# Shaping a minibinder against a helix-turn-helix protein

The target is a helix-turn-helix domain-containing protein: MSTPRYGWWAYAKWMIRSYKGGGLMTKAERAAVADAIAETEQLVDGAERLRLIDLVLWKRTHTLQGAAMAVYVSERTAQEWHRQFIRLVGQKRGLL

The starting binder has 70 residues: MSEAEIDAGLQEFFVFYNDLKEQGLVDRLELLEVLSEVDKNGDGDVNPEELIKLMKARLEAKARKAAAAQ

Predicted complex (target, then binder):
């Protein structure tokens, strides 16, 4: 099932990965990820969403399917949460 | 390419971009144009060597245009 993506997808993913991975980020790039985390934390499912991102993009110890199992959601939900977070970072960086 | 090689290449590209931006040689619109050209379907699966090559080509073209305008 195809979902819309953007030409800047690789940039948003790189910003996310670099936030905890020690990559050289500008202040604006770091703020975009921090703002996305803060907004996600306010959602009802915020902790589970951020744990999914942690397993897949920060720690990178799980496939998306494996992370879905770890946070007790369907693979479809995990795909949606993953995409939504990447898009949110792009939005905070002003790419939308 | 391995996941680690792609990560290292993307790091190199975005550090390169941010250095150019700080020098006033590129802006965010140009970054978006370069990314969109290389990642046409928007899935984030890009060859970082192509990103670097395309950005360099755009800088060379700009330098040539600027020289012609003088």
């Amino acid at each position: 099932m195809s979902t819309p993506r953007y030409g800047w997808w690789a940039y948003a993913k790189w910003m996310i990965r670099s936030y905890k991975g020690g990559g050289l980020m500008t202040k604006a790039e770091r703020a975009a990820v921090a703002d996305a985390i803060a907004e996600t934390e306010q959602l009802v499912d915020g902790a589970e969403r951020l744990r999914l991102i942690d397993l897949v993009l920060w720690k990178r110890t799980h496939t998306l399917q494996g992370a879905a199992m770890a946070v007790y959601v369907s693979e479809r939900t995990a795909q949606e949460w993953h995409r939504q977070f990447i898009r949110l970072v792009g939005q905070k960086r002003g790419l939308l | 390419m391995s996941e680690a090689e792609i990560d290292a290449g993307l790091q190199e590209f975005f550090v390169f971009y941010n250095d150019l931006k700080e020098q006033g040689l590129v802006d965010r619109l140009e970054l978006l144009e370069v990314l969109s050209e290389v990642d046409k379907n928007g899935d984030g699966d890009v060859n970082p060597e192509e990103l670097i090559k395309l950005m360099k080509a755009r800088l060379e073209a700009k330098a040539r245009k600027a020289a012609a305008a003088q």

The site spans the target's helical W8, A10, Y11 and W14, bordered by basic residues including K13, R17 and R60. The binder meets it with two helices and a loop.

All structures and outcomes here come from computation, and none has been confirmed by experiment. Every replacement is made in the binder, on the best design so far, called the template.

## E3->F/F14->W

Which binds more strongly, this design or the template? The template, by a wide predicted margin. In helix 1, E3 forms a salt bridge with target R60, and F14 rests against target Y11 and W14. The design removes that charge and enlarges the ring, and it finds no reliable placement.

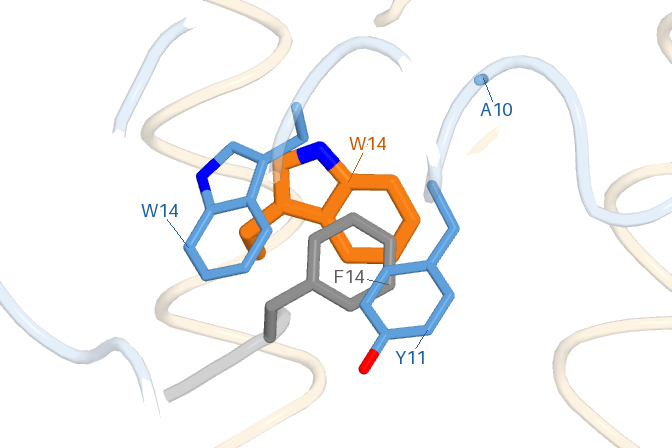
F14->W beside target A10, Y11 and W14, with the old side chain gray, the new one orange and target residues blue. In every panel, a dashed line is a polar contact in that particular model; the description keeps to bonds found in a majority of the models.

## L10->K/L31->Y

Is this an upgrade or a downgrade? A steep predicted downgrade. L10 in helix 1 grazes target W14 and R17, while L31 in helix 2 lies against target Y11. Lysine near arginine, or a bulkier ring at 31, could explain why the docking becomes uncertain.

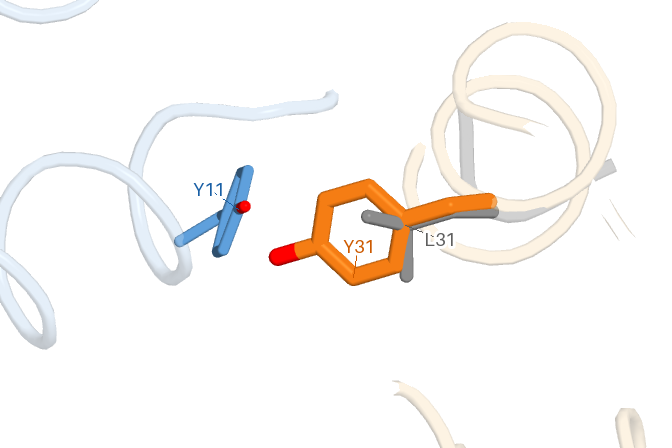
L31->Y near target Y11, overlaid on the earlier pose.

## Q11->D

What should we expect from this replacement? Binding is likely much impaired. Q11 in helix 1 only brushes target W14, G23 and L24, yet aspartate leaves no dependable complex. Those light contacts don't explain the loss, though aspartate's poor fit in helices may contribute.

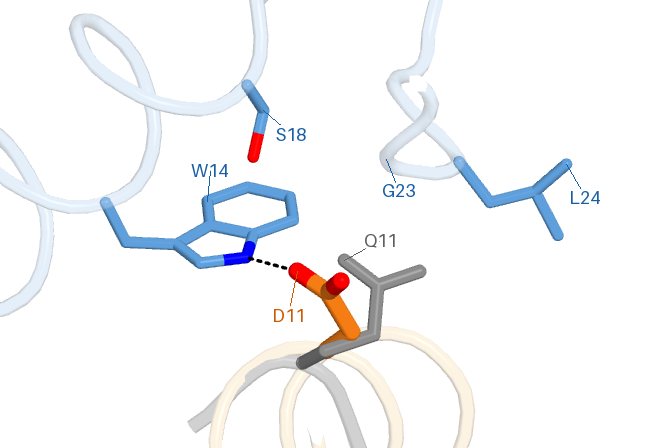
Q11->D with target W14, S18, G23 and L24.

## G44->D

Does this raise, lower or preserve binding? It sharply lowers predicted binding, with no trustworthy arrangement emerging. G44 sits in the loop, just reaching target W9 and A10. The loop may need glycine's flexibility or small size here.

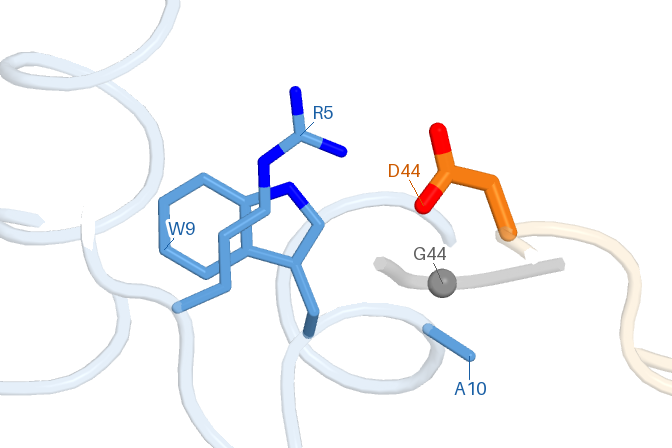
G44->D near target R5, W9 and A10, overlaid on the earlier pose.

## F14->L/D39->L

How does this pair affect binding? Very unfavourably, in the prediction. Leucine removes the ring that meets target Y11 and W14, and the loop loses an aspartate lying near target Y6 and W9. The binder's position becomes unclear, and either change could be responsible.

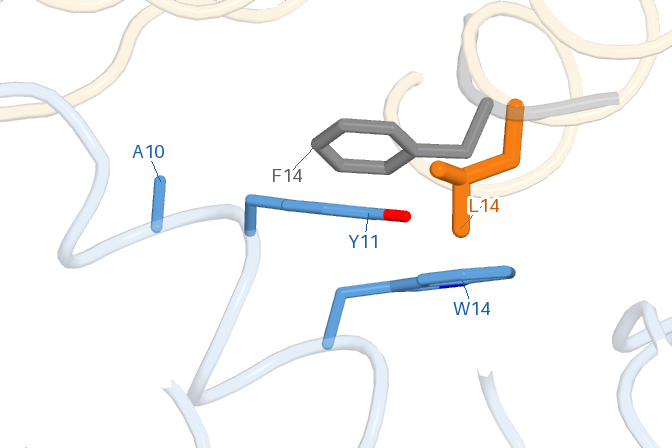
F14->L beside target A10, Y11 and W14, overlaid on the earlier pose.

## N41->K/V46->P

Could these loop replacements boost affinity? Yes, they likely do. P46 keeps valine's contact with target A10, while position 41 trades a light touch on target R5 for one on Y6. Elsewhere, binder D45 gains a salt bridge with target R17, and binder Q11 settles against target G23. Proline may steady the loop, although neither replacement is tested alone. Both enter the template.

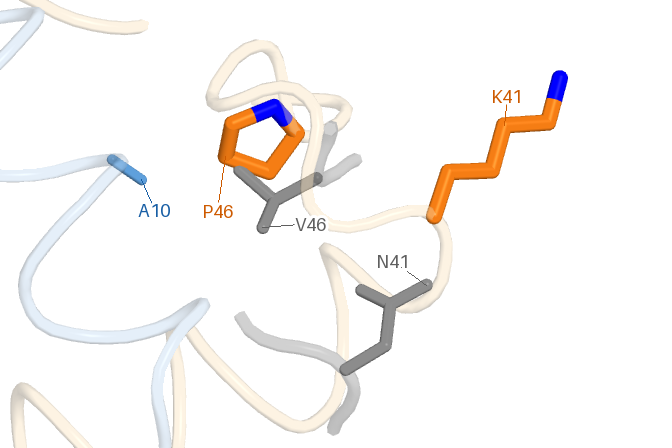
V46->P and N41->K, with target A10.

## E3->Q

Does this design or the template hold the target more tightly? The template, as modelled. Glutamine gives up the salt bridge and close contact with target R60, merely skimming it and R17. Binder D7 picks up a bridge to target R17, but binder S36 loses its hydrogen bond to the target's G7 backbone. The looser hold on R60 plausibly contributes.

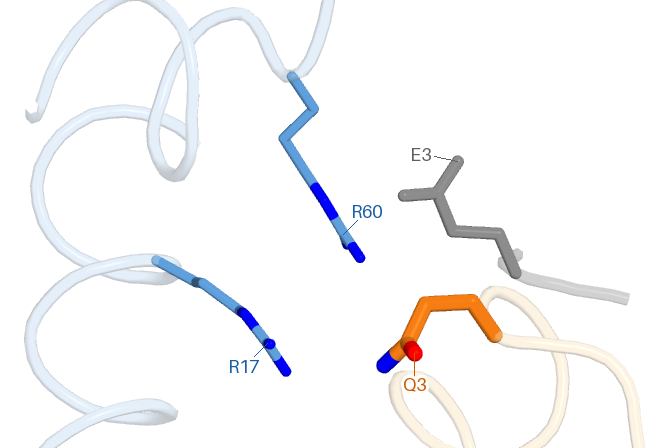
E3->Q with target R17 and R60.

## L29->P/L35->M

Is this a step up or down? A long step down in predicted binding, with no settled docking. Both positions lie in helix 2. L29 has no lasting target contact, but proline could break the helix. Methionine, meanwhile, replaces a leucine that fits against target G7 and Y11.

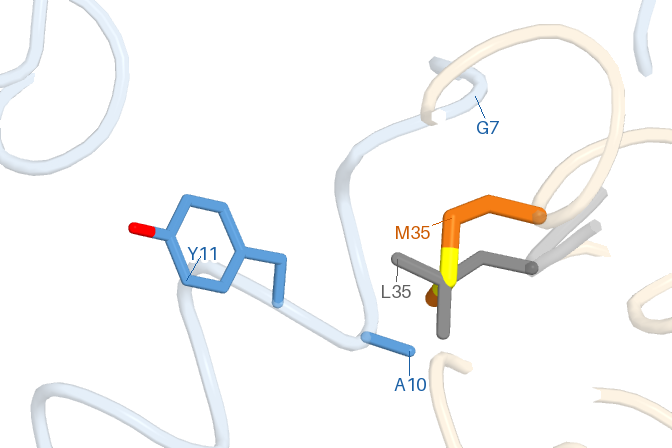
L35->M with target G7, A10 and Y11.

## R28->N/D45->W

What is the expected outcome here? Much weaker binding. R28 in helix 2 hydrogen-bonds to the target's R93 backbone and leans on its L95, while the loop's D45 pairs with target K13 and R17. Asparagine has less reach and tryptophan has no charge, so either might account for the unresolved complex.

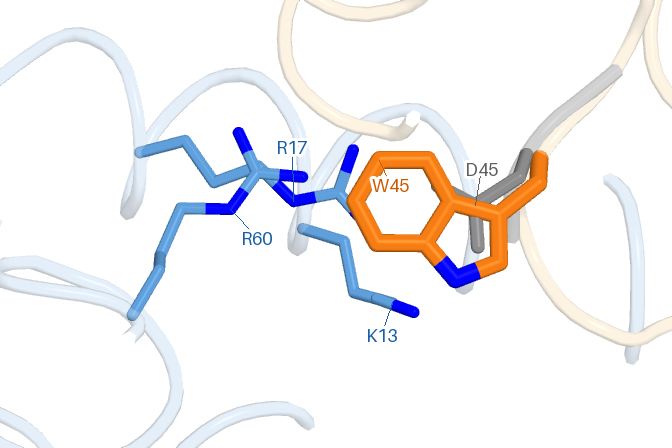
D45->W near target K13, R17 and R60, overlaid on the earlier pose.

## F14->L/L35->H

Does binding rise, fall or hold? It is predicted to fall steeply, and no convincing placement appears. F14 and L35 both touch target Y11, and F14 also meets target W14. Losing one ring and adding a polar one may spoil this hydrophobic patch.

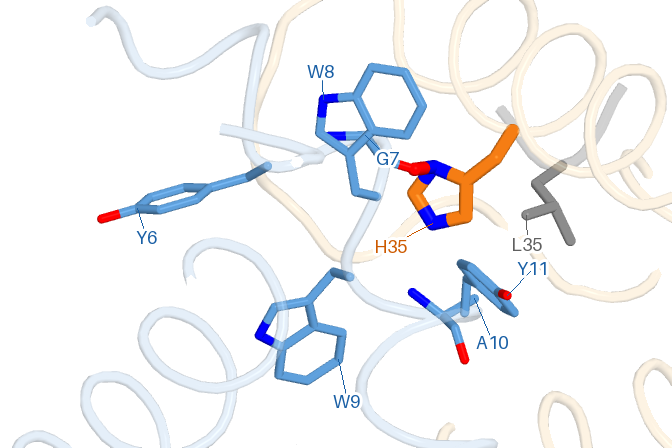
L35->H with target Y6, G7, W8, W9, A10 and Y11.

## E3->R/L10->Y

What do these helix 1 replacements do to binding? The computed effect is favourable. R3 still lies against target R60, although like charges now replace the salt bridge. Y10 keeps leucine's contact with target W14, offering it an aromatic surface. Binder L35 loses contact with target Y11, and binder S36 its bond to the target's G7 backbone.

The contacts don't clearly explain the gain, but the bridge from position 3 is evidently dispensable in this combination. Both replacements carry forward.

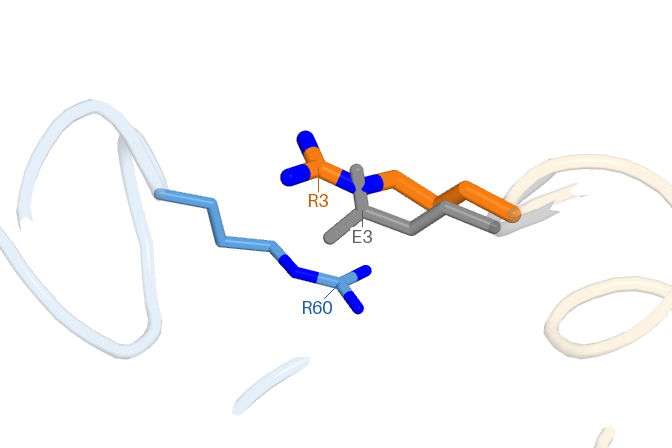
E3->R beside target R60.

## D7->Q/V15->F

Could this pair strengthen binding? No, it likely weakens it greatly, leaving the binding mode uncertain. Glutamine removes helix 1's remaining salt bridge to target R60. Farther along, phenylalanine adds bulk where V15 lightly meets target L24. The two effects cannot be separated.

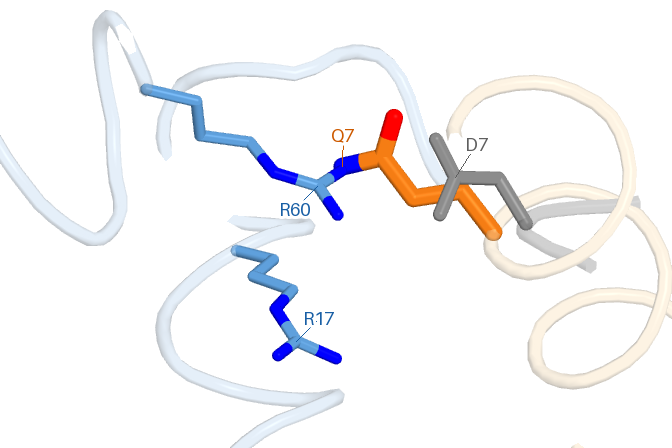
D7->Q near target R17 and R60, overlaid on the earlier pose.

## R3->I/L35->F

Which ranks higher for binding, this design or the template? The prediction favours the template. I3 stays against target R60 without the like charge, and F35 presses on target G7 and A10, which leucine only grazed. However, binder N18 loses its contact with target T26 and its hydrogen bond to E29. The larger ring may nudge the binder out of position.

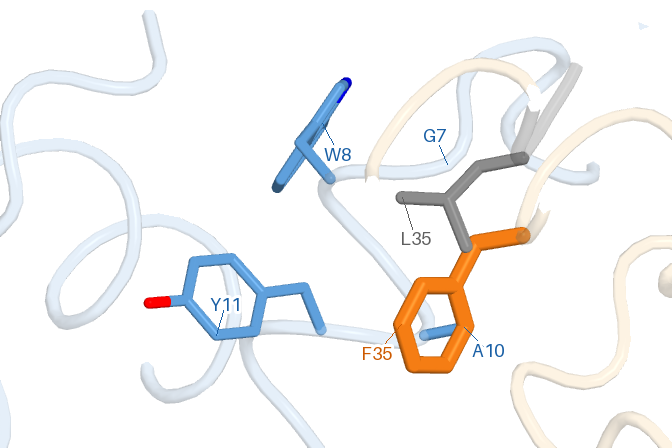
L35->F with target G7, W8, A10 and Y11.

## N18->H

Is histidine an upgrade or a downgrade? A predicted upgrade. At this helix 1 position, it keeps asparagine's contact with target T26 and hydrogen bond to E29, and adds close contact with target W14 and E29. A polar ring seems well suited to a spot between an aromatic and an acid.

Elsewhere, binder R3 gains a hydrogen bond to the target's R60 backbone, binder L32 reaches target Y11, and binder R28 switches its backbone partner from target G94 to R93. H18 joins the template.

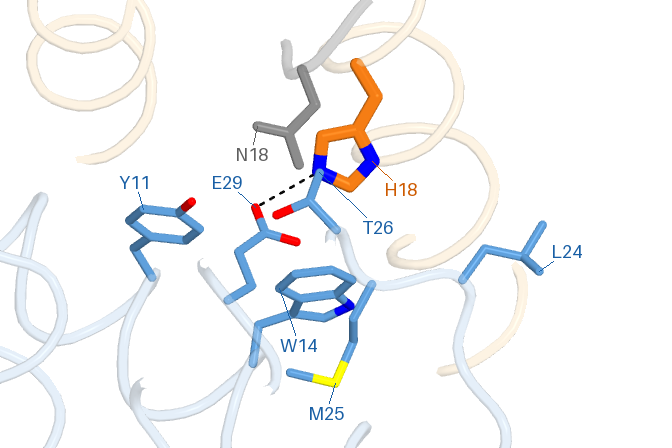
N18->H with target Y11, W14, L24, M25, T26 and E29.

## D7->E/Q11->D

How is this design expected to fare? Its predicted binding is far poorer. E7 keeps the salt bridge to target R60 and reaches R17, while D11 trades a faint contact with target L24 for a hydrogen bond to W14. But the binder shifts, its R3 leaving target R60 and its Y10 leaving target W14. Aspartate at 11 is a suspect, having also fared badly alone.

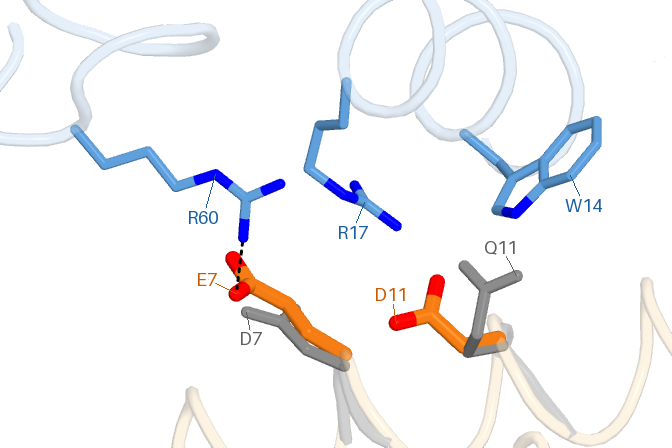
D7->E and Q11->D with target W14, R17 and R60, the old binder overlaid on the new pose.

## R3->K/G44->L

Is binding increased, reduced or unchanged? Heavily reduced in the prediction, with no credible docking. Lysine lacks the flat, branched tip of R3, which lies against target R60 and bonds to its backbone. Leucine fills out a loop glycine near target W9, A10 and K13. The earlier result with aspartate suggests that losing G44 could be enough.

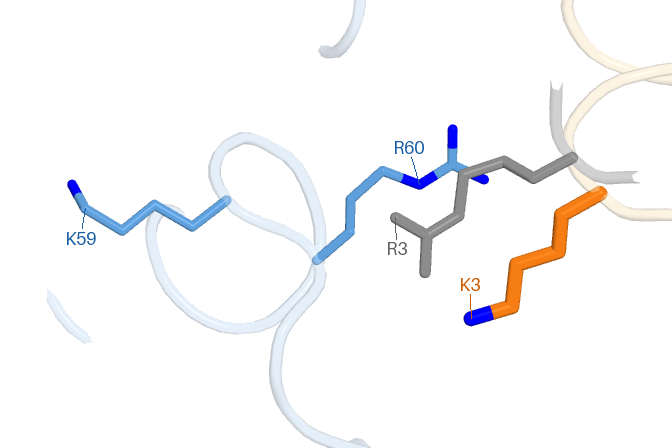
R3->K with target K59 and R60.

## G42->V

What effect does this replacement have? A strongly unfavourable one on modelled binding. The loop's G42 brushes target Y6, whereas valine makes no consistent contact. The binder moves: its Y10 and F14 gain contact with target A10, but its Y10, L32 and L35 lose target W14, Y11 and G7, respectively. Glycine may permit a turn that valine resists.

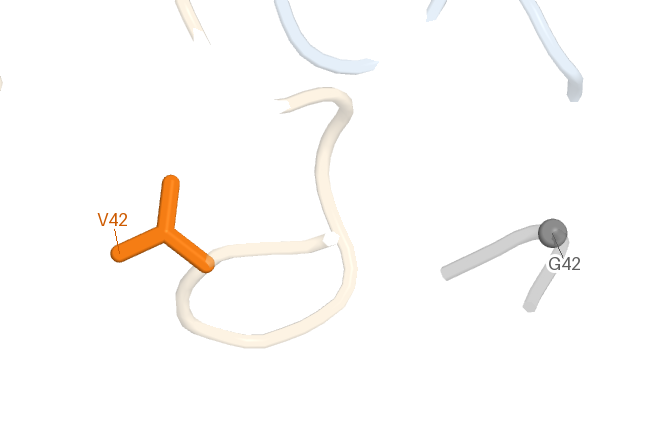
G42->V, with the old binder overlaid on the new pose and no target residue close enough to draw.

## G42->D/D43->R

Might these loop replacements improve affinity? No, they probably reduce it. D42 loses the touch on target Y6, and R43 only skims target R5, giving up the hydrogen bond from D43's backbone to target K13. Binder D39 gains a salt bridge with target R5, but binder Y10, L32 and L35 lose the same contacts as with G42->V. Again, the loop's shape appears to influence how the helices sit.

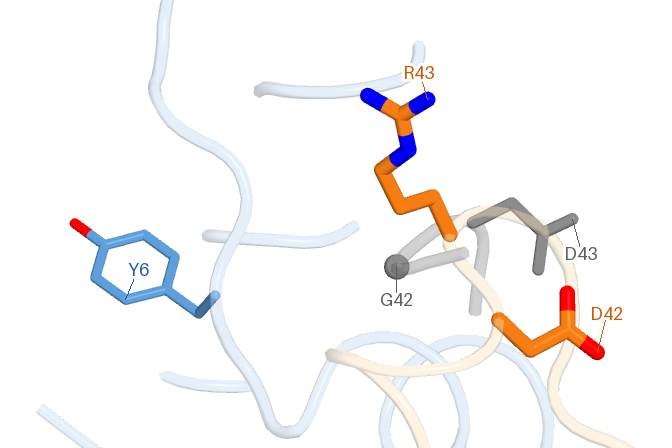
D43->R and G42->D, with target Y6.

## The resulting design

The best design carries E3->R/L10->Y/N18->H/N41->K/V46->P: MSRAEIDAGYQEFFVFYHDLKEQGLVDRLELLEVLSEVDKKGDGDPNPEELIKLMKARLEAKARKAAAAQ

It is predicted to bind far better than the start, with a confidently modelled interface.

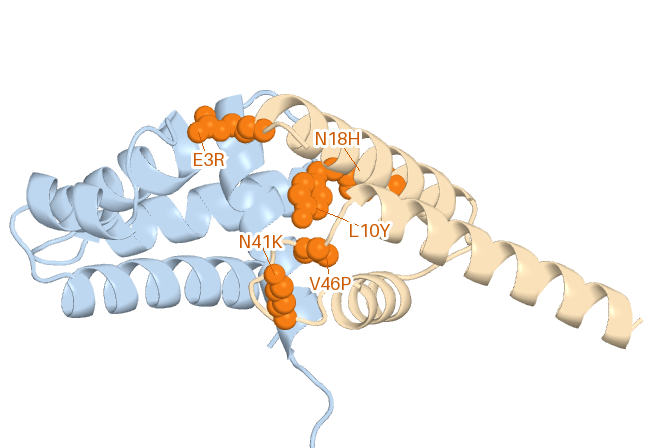
The final complex, with the target pale blue, the binder pale orange and the changed side chains as orange spheres.

## What this target wants

The predictions favour a hydrophobic centre, with binder Y10 and F14 against target W14, and binder F14, L31, L32 and L35 around target Y11. Binder V15 covers target L24. Histidine at 18, linking target W14, T26 and E29, is the only gain traced to a single replacement.

Around the edge, they favour acidic binder residues at 7 and 45, facing target R60 and the K13/R17 pair. Arginines at 3 and 28 reach the target's backbone despite nearby positive charges. In the loop, K41 and P46 are favoured together, with proline against target A10.

The clearest things to avoid are aspartate at binder position 11, glutamine in place of E3, and replacing G42 or G44. Designs altering F14 or L35 also consistently score worse, though always alongside another change. New contacts at the edge seem a poor trade when they cost the binder its hold on the target's aromatic centre.